The target was large ribosomal subunit protein eL18, from Archaea.

Target sequence: MAKNNPNLVRLIEALKKASHENGAPIWRDIADGLEKPSSRWAEVNLGELERIVEEGETVVIPGKLLGGGNITKAVTVASYRCSGEAKRKLEGAGGRAITLLDLLGSNPTGTEVRVMR

Starting binder: DEERVRELLRILAERARELFALAERMPDAAREREKVERTVESSLRVIAFAAKEGLYDQAKQILPKRLDRFAAKLRRALAQ

This is the structural model for those sequences.
């Protein structure tokens, strides 16, 4: 399945390389998720985060973070795409929206990171 | 609005004092103290964002809920 976005292709390859180099299957898992057609990517709303995650957790989404629902927990979320509404609500609760490369750089072994689909 | 920020800081300070006191009673006090410190940091971000965006009512809802939930968790652990 060919991708037309060279930046996405580079990201996927970086995740696979990092997974191998760090012995961290989580990055390969995320890369595999992003290789799907974008219509099949994860789409996670803030309401789902509020229900599932604990205060202070770090979450990675192989896809999109959307602004539906409410968030009152301080959560760090790494995703490929993040809506402006999701970013604003997450920040309002003291959390952070970061990029996948940001998370990879700060936590290359992927410890204590929850994957959400 | 300085007065609303001062109110939010008071809410945080009162509860943070209790959280630190509870954390010191835990078997792994150093670890729990670190968790309280991170929670205070995230709570300060809530206050800063509220001041920037005018979202004071939201902050007044979030801060007690977060801090009281943490305190309740610690009290339950200490009761065992």
């Amino acid at each position: 399945m060919a991708k037309n976005n060279p930046n996405l292709v580079r990201l996927i390859e970086a995740l696979k390389k990092a997974s191998h180099e760090n012995g961290a299957p989580i990055w390969r898992d995320i890369a595999d998720g992003l290789e799907k057609p974008s219509s099949r990517w994860a789409e996670v709303n803030l309401g789902e985060l509020e229900r599932i995650v604990e205060e202070g957790e770090t979450v990675v989404i192989p896809g999109k973070l959307l602004g539906g629902g409410n968030i009152t927990k301080a959560v760090t979320v790494a995703s490929y795409r993040c809506s402006g509404e999701a970013k604003r609500k997450l920040e309002g609760a003291g959390g952070r929206a970061i990029t996948l490369l940001d998370l990879l750089g700060s936590n290359p072994t992927g410890t204590e990171v929850r994957v959400m689909r | 609005d300085e007065e609303r920020v001062r109110e939010l800081l008071r809410i945080l300070a009162e509860r943070a004092r209790e959280l630190f006191a509870l954390a010191e009673r835990m078997p792994d006090a150093a670890r729990e103290r670190e968790k309280v410190e991170r929670t205070v940091e995230s709570s300060l971000r809530v206050i800063a964002f509220a001041a920037k965006e005018g979202l004071y009512d939201q902050a007044k809802q979030i801060l007690p809920k977060r801090l009281d939930r943490f305190a309740a968790k610690l009290r339950r652990a200490l009761a065992q």

Every structure and effect described here came from computational prediction, and none was measured.

## Variant 1: S42A

Ser42, in the binder's second helix, only grazed the target's Glu55, Ala74 and Gly94. With alanine there, the design ranked worse than the start, which remained the running best. The variant could not be placed reliably on the target. The hydroxyl may have suited this partly polar spot, but such faint contacts did not establish that.

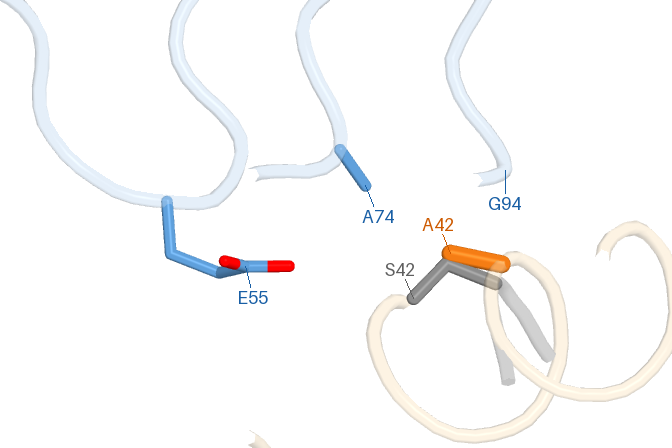
S42A beside target Glu55, Ala74 and Gly94, with the old side chain in gray, the new one in orange and target residues in blue. Only one of the repeated predictions is pictured each time, with dashes for its possible hydrogen bonds; some don't hold up in repeat predictions, and the text doesn't count them.

## Variant 2: Q58I, I62L, R66L

All three changes fell in the binder's third helix. Gln58 brushed target Gly92, and Ile62 rested against Thr72 and Ala93. Arg66 lay along the target's Glu55, formed a salt bridge with it, and hydrogen-bonded to the backbone of Thr72 and Ala93.

Predicted binding was sharply reduced, and no dependable binding mode emerged. Leucine can make none of arginine's polar bonds, a plausible cause, though the other two changes could have contributed.

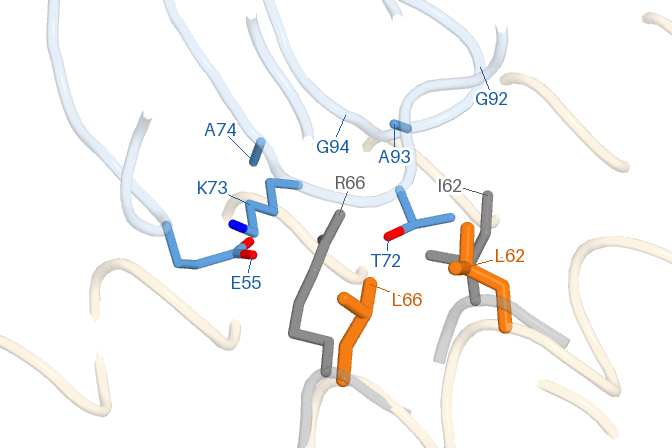
R66L and I62L laid onto the earlier design's pose, near target Glu55, Thr72, Ala93 and Gly94.

## Variant 3: R31K

Arg31, in the binder's second helix, had no persistent contact with the target. The lysine variant ranked worse. Lysine kept the positive charge and made no lasting contact either, so the contacts left this loss unexplained.

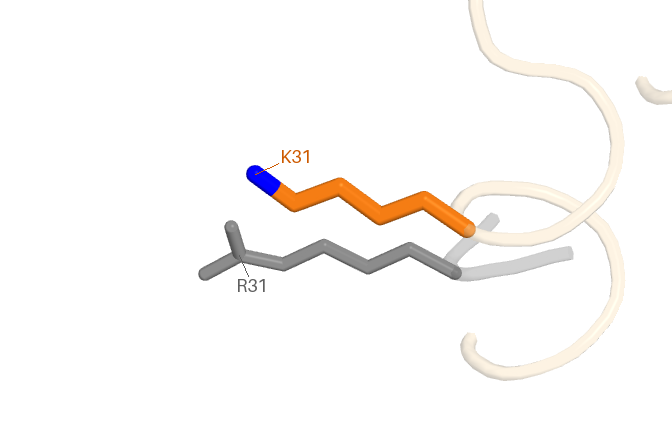
R31K, with no target residue close enough to be drawn.

## Variant 4: E53W

The binder's Glu53, on the second helix, formed a salt bridge with target Arg88. Tryptophan in its place ranked far worse and left the binder's position uncertain. Replacing a charge partner with a bulky neutral ring probably cost a useful attraction, and may also have crowded the site.

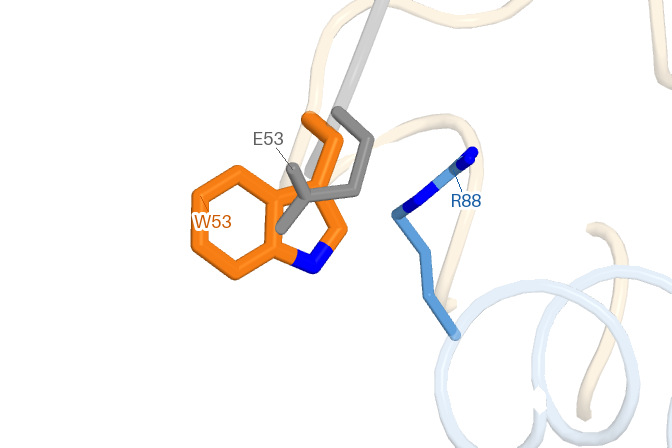
E53W next to target Arg88.

## Variant 5: F49L, E53M, R66K

Phe49, on the binder's second helix, lay against target Arg88, Glu91 and Gly92. Glu53 paired with Arg88, and Arg66 held Glu55 and the target backbone.

Together the changes greatly reduced predicted binding, with no trustworthy complex to inspect. Leucine offers less flat surface than phenylalanine, methionine has no charge, and lysine lacks arginine's broad hydrogen-bonding guanidinium group. Any of these could have mattered.

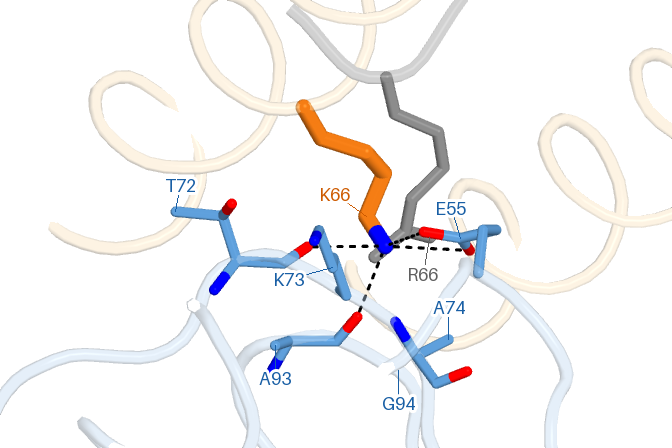
R66K among target Glu55, Thr72, Ala93 and Gly94.

## Variant 6: R66E

This change reversed the charge of binder Arg66, the partner of target Glu55 and the Thr72 and Ala93 backbone. The variant ranked far worse and had no reliable docked arrangement. Glutamate would be expected to repel Glu55 and cannot donate hydrogen bonds to backbone carbonyls, so both of arginine's polar roles were likely lost.

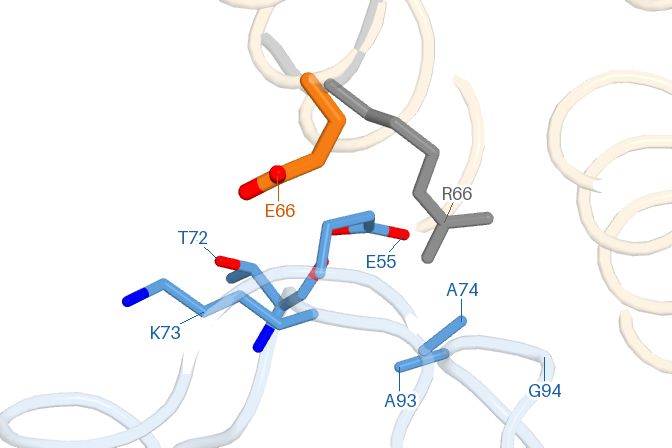
R66E laid onto the earlier design's pose, near target Glu55, Thr72 and Ala93.

## Variant 7: F49M, E53D

The binder's Phe49 covered target Arg88, Glu91 and Gly92, while Glu53 reached the charge of Arg88. Predicted binding fell steeply with this pair, and the model did not settle on a placement. Aspartate may have been too short for the salt bridge, or flexible methionine a poor substitute for a flat ring. The two effects could not be separated.

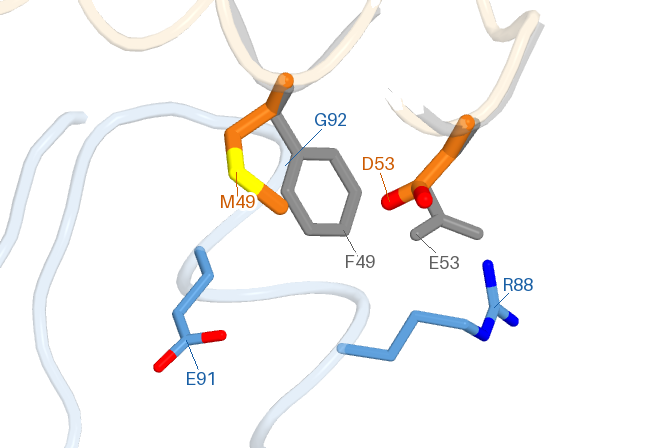
F49M and E53D facing target Arg88, Glu91 and Gly92.

## Variant 8: R45K

Arg45, in the binder's second helix, leaned on target Gly94 and hydrogen-bonded to its backbone. Lysine ranked far worse, giving no credible binding mode. Since the charge was preserved, the position probably depended on arginine's reach and hydrogen-bonding geometry. Glycine has no side chain, which leaves its backbone open to such a partner.

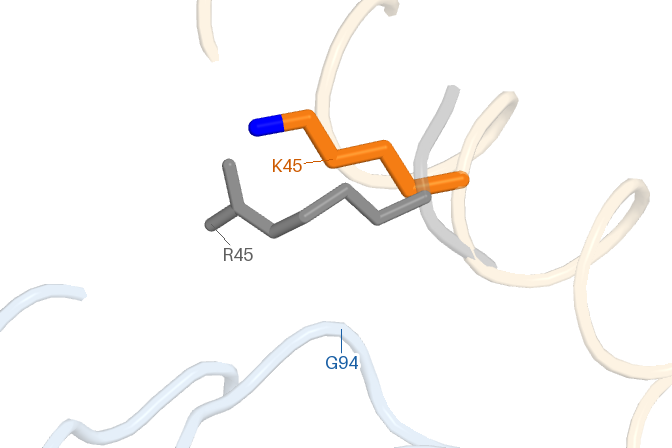
R45K beside target Gly94.

## Variant 9: L55H

The binder's Leu55 sat in a loop, in marginal contact with target Arg88. Histidine improved predicted binding, and this variant became the running best. His55 had no steady contact with the target, so no direct interaction explained the gain. An effect on the loop between the two binding helices was one possibility.

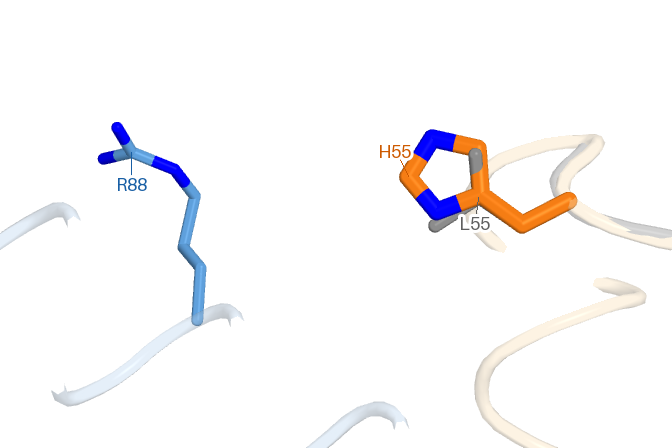
L55H near target Arg88.

## Variant 10: I62L, R66L

In the running best, binder Ile62 touched target Ala93. Arg66 lay against Glu55 and Ala74, keeping its salt bridge and both backbone bonds. The double leucine variant ranked far worse and could not be docked with confidence. This pair was thus damaging without Q58I, plausibly through the loss of Arg66's polar bonds, though I62L was not tested alone.

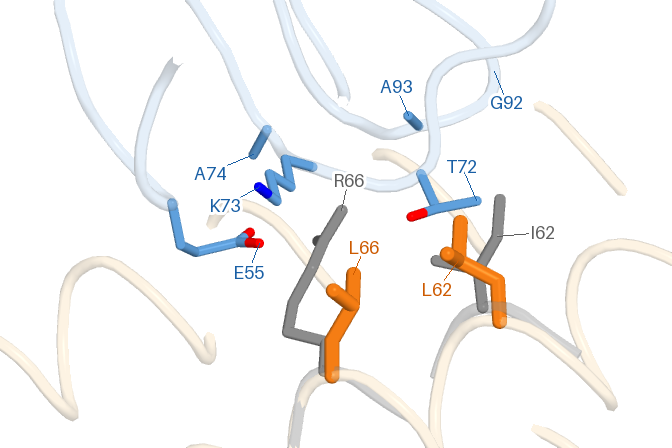
R66L and I62L laid onto the earlier design's pose, near target Glu55, Thr72, Ala74 and Ala93.

## Variant 11: F49E

This change put an acid in place of binder Phe49, the ring lying over target Arg88, Glu91 and Gly92. Predicted binding was greatly reduced.

Glu49 touched only Glu91, bringing two negative charges together. Elsewhere, binder Arg69 gained a hydrogen bond to target Thr72 and contact with target Lys73, and binder Arg45 no longer sat near the like charge of Arg96. Repulsion and the missing aromatic surface apparently outweighed those gains.

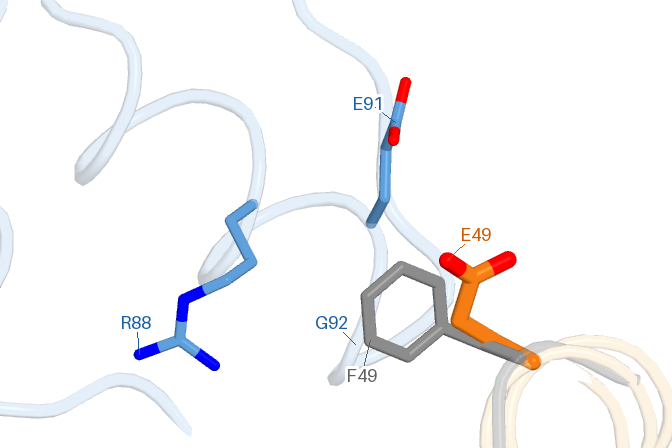
F49E against target Arg88, Glu91 and Gly92.

## Variant 12: I62A, R66Q, R69Y

Along the binder's third helix, Ile62 met target Ala93, Arg66 held Glu55 and the nearby backbone, and Arg69 skimmed target Lys73. The variant ranked far worse, with no convincing placement. Glutamine can donate hydrogen bonds but is shorter than arginine and neutral, while alanine removes most of isoleucine's bulk. No single change could be blamed.

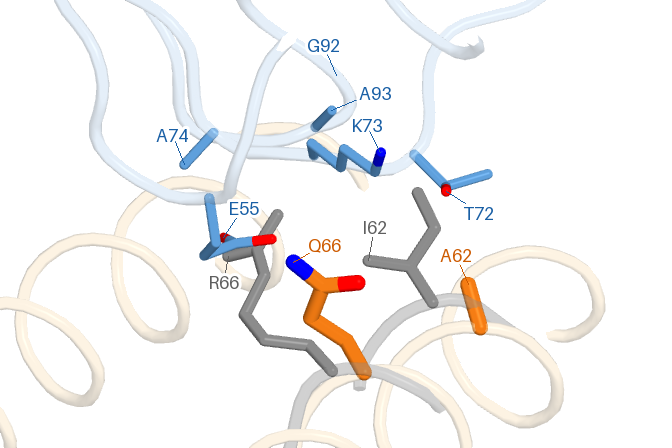
R66Q and I62A laid onto the earlier design's pose, near target Glu55, Thr72, Ala74 and Ala93.

## Variant 13: I62N

Here binder Ile62, in contact with target Ala93, was changed alone. Asparagine brought a large reduction in predicted binding. It made no stable target contact, and binder Arg66 stopped lying against Glu55. This suggested that isoleucine both supplied a nonpolar contact and helped position the arginine one helical turn away.

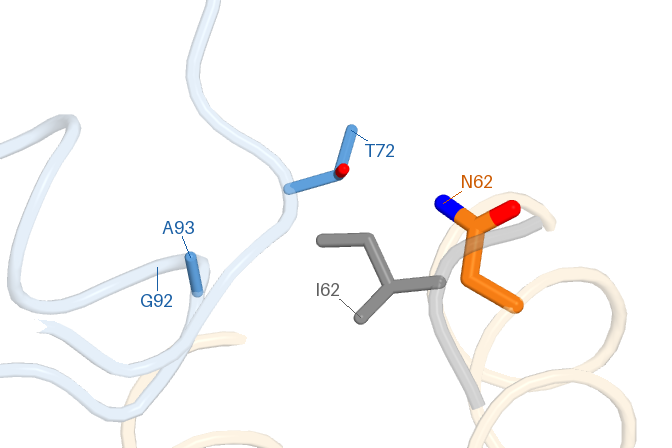
I62N near target Thr72, Gly92 and Ala93.

## Variant 14: K35R, V46L

Both changes were in the binder's second helix, where Lys35 had no regular target contact and Val46 rested on target Ala93. The pair ranked better and was carried forward with His55.

Leu46 kept the Ala93 contact, while Arg35 still had no steady partner. Binder Arg45 now lay against target Arg96, Gln58 hydrogen-bonded to the Gly92 backbone, and the binder's Lys73 formed a salt bridge with target Glu54. Binder Ile62 lost its contact with Ala93. The larger leucine may have reseated the helices, but neither change was tested separately.

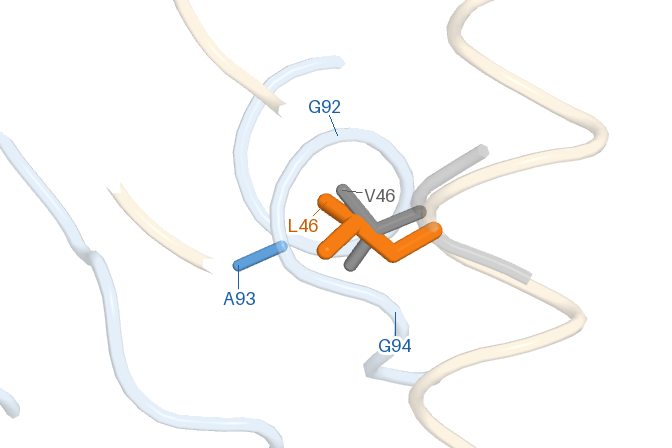
V46L beside target Gly92, Ala93 and Gly94.

## Variant 15: T39I, Q58R, F70T

The binder's Thr39, in the second helix, and Phe70, in the third, had no sustained target contacts. Gln58 hydrogen-bonded to the backbone of target Gly92. Predicted binding improved, and all three changes entered the running best.

Ile39 settled against target Glu55, and Thr70 lightly touched it. Arg58 kept the Gly92 bond and added one to the backbone of Ile71, while binder Arg35 gained a salt bridge with target Glu112. Arginine's longer reach and multiple donors probably suited the exposed backbone, though the gain belonged to the set as a whole.

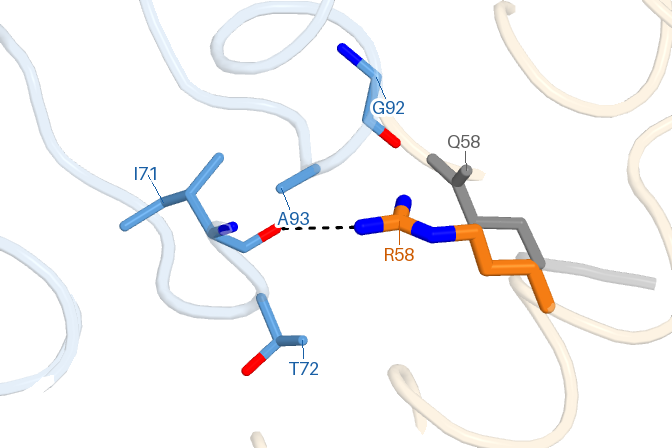
Q58R near target Ile71, Thr72, Gly92 and Ala93.

## Variant 16: I62K

By now, binder Ile62 rested against target Thr72. With lysine, the design ranked far worse and its position on the target became uncertain. As with asparagine, a polar group seemed ill suited to this spot, and a positive charge between binder Arg58 and Arg66 may have added repulsion.

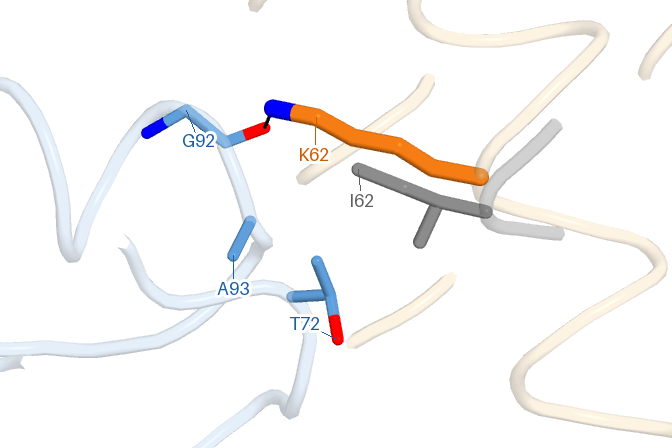
I62K near target Thr72, Gly92 and Ala93.

## The final design and what the target wanted

Variant 15 was the best overall, carrying K35R, T39I, V46L, L55H, Q58R and F70T. It ranked far better than the start and had a confidently predicted interface.

Final binder: DEERVRELLRILAERARELFALAERMPDAARERERVERIVESSLRLIAFAAKEGHYDRAKQILPKRLDRTAAKLRRALAQ

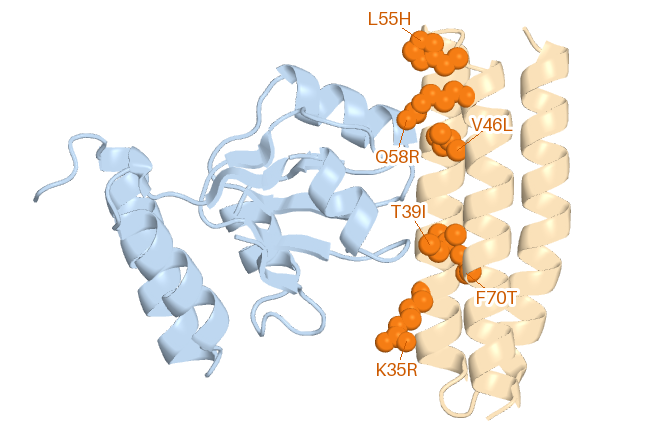
The whole final complex, with the target in pale blue, the binder in pale orange and side chains that differ from the start as orange spheres.

The predictions favored binder arginines aimed at the target's exposed loop backbone: Arg45 at Gly94, Arg58 at Ile71 and Gly92, and Arg66 at Thr72 and Ala93. Single changes supported Arg45 and Arg66, whereas Arg58 arrived in a group.

They also favored nonpolar binder side chains alongside those bonds: Phe49 over target Glu91 and Gly92, Leu46 on Ala93, Ile62 on Thr72 and Ile39 against Glu55. Positive binder residues met the target's acids, with Arg66 and Arg69 at Glu55, Lys73 at Glu54, and Arg31 and Arg35 at Glu112. Most of these salt bridges were not tested individually. Every variant that replaced binder Glu53 ranked far worse, although its bridge to Arg88 was not among the final contacts. His55 was favored and Ser42 was preferred over alanine, both for unclear reasons.

On the binder, the predictions argued against acids at 49 or 66, polar or charged residues at 62, tryptophan at 53, and lysine as a stand-in for arginine at 31 or 45.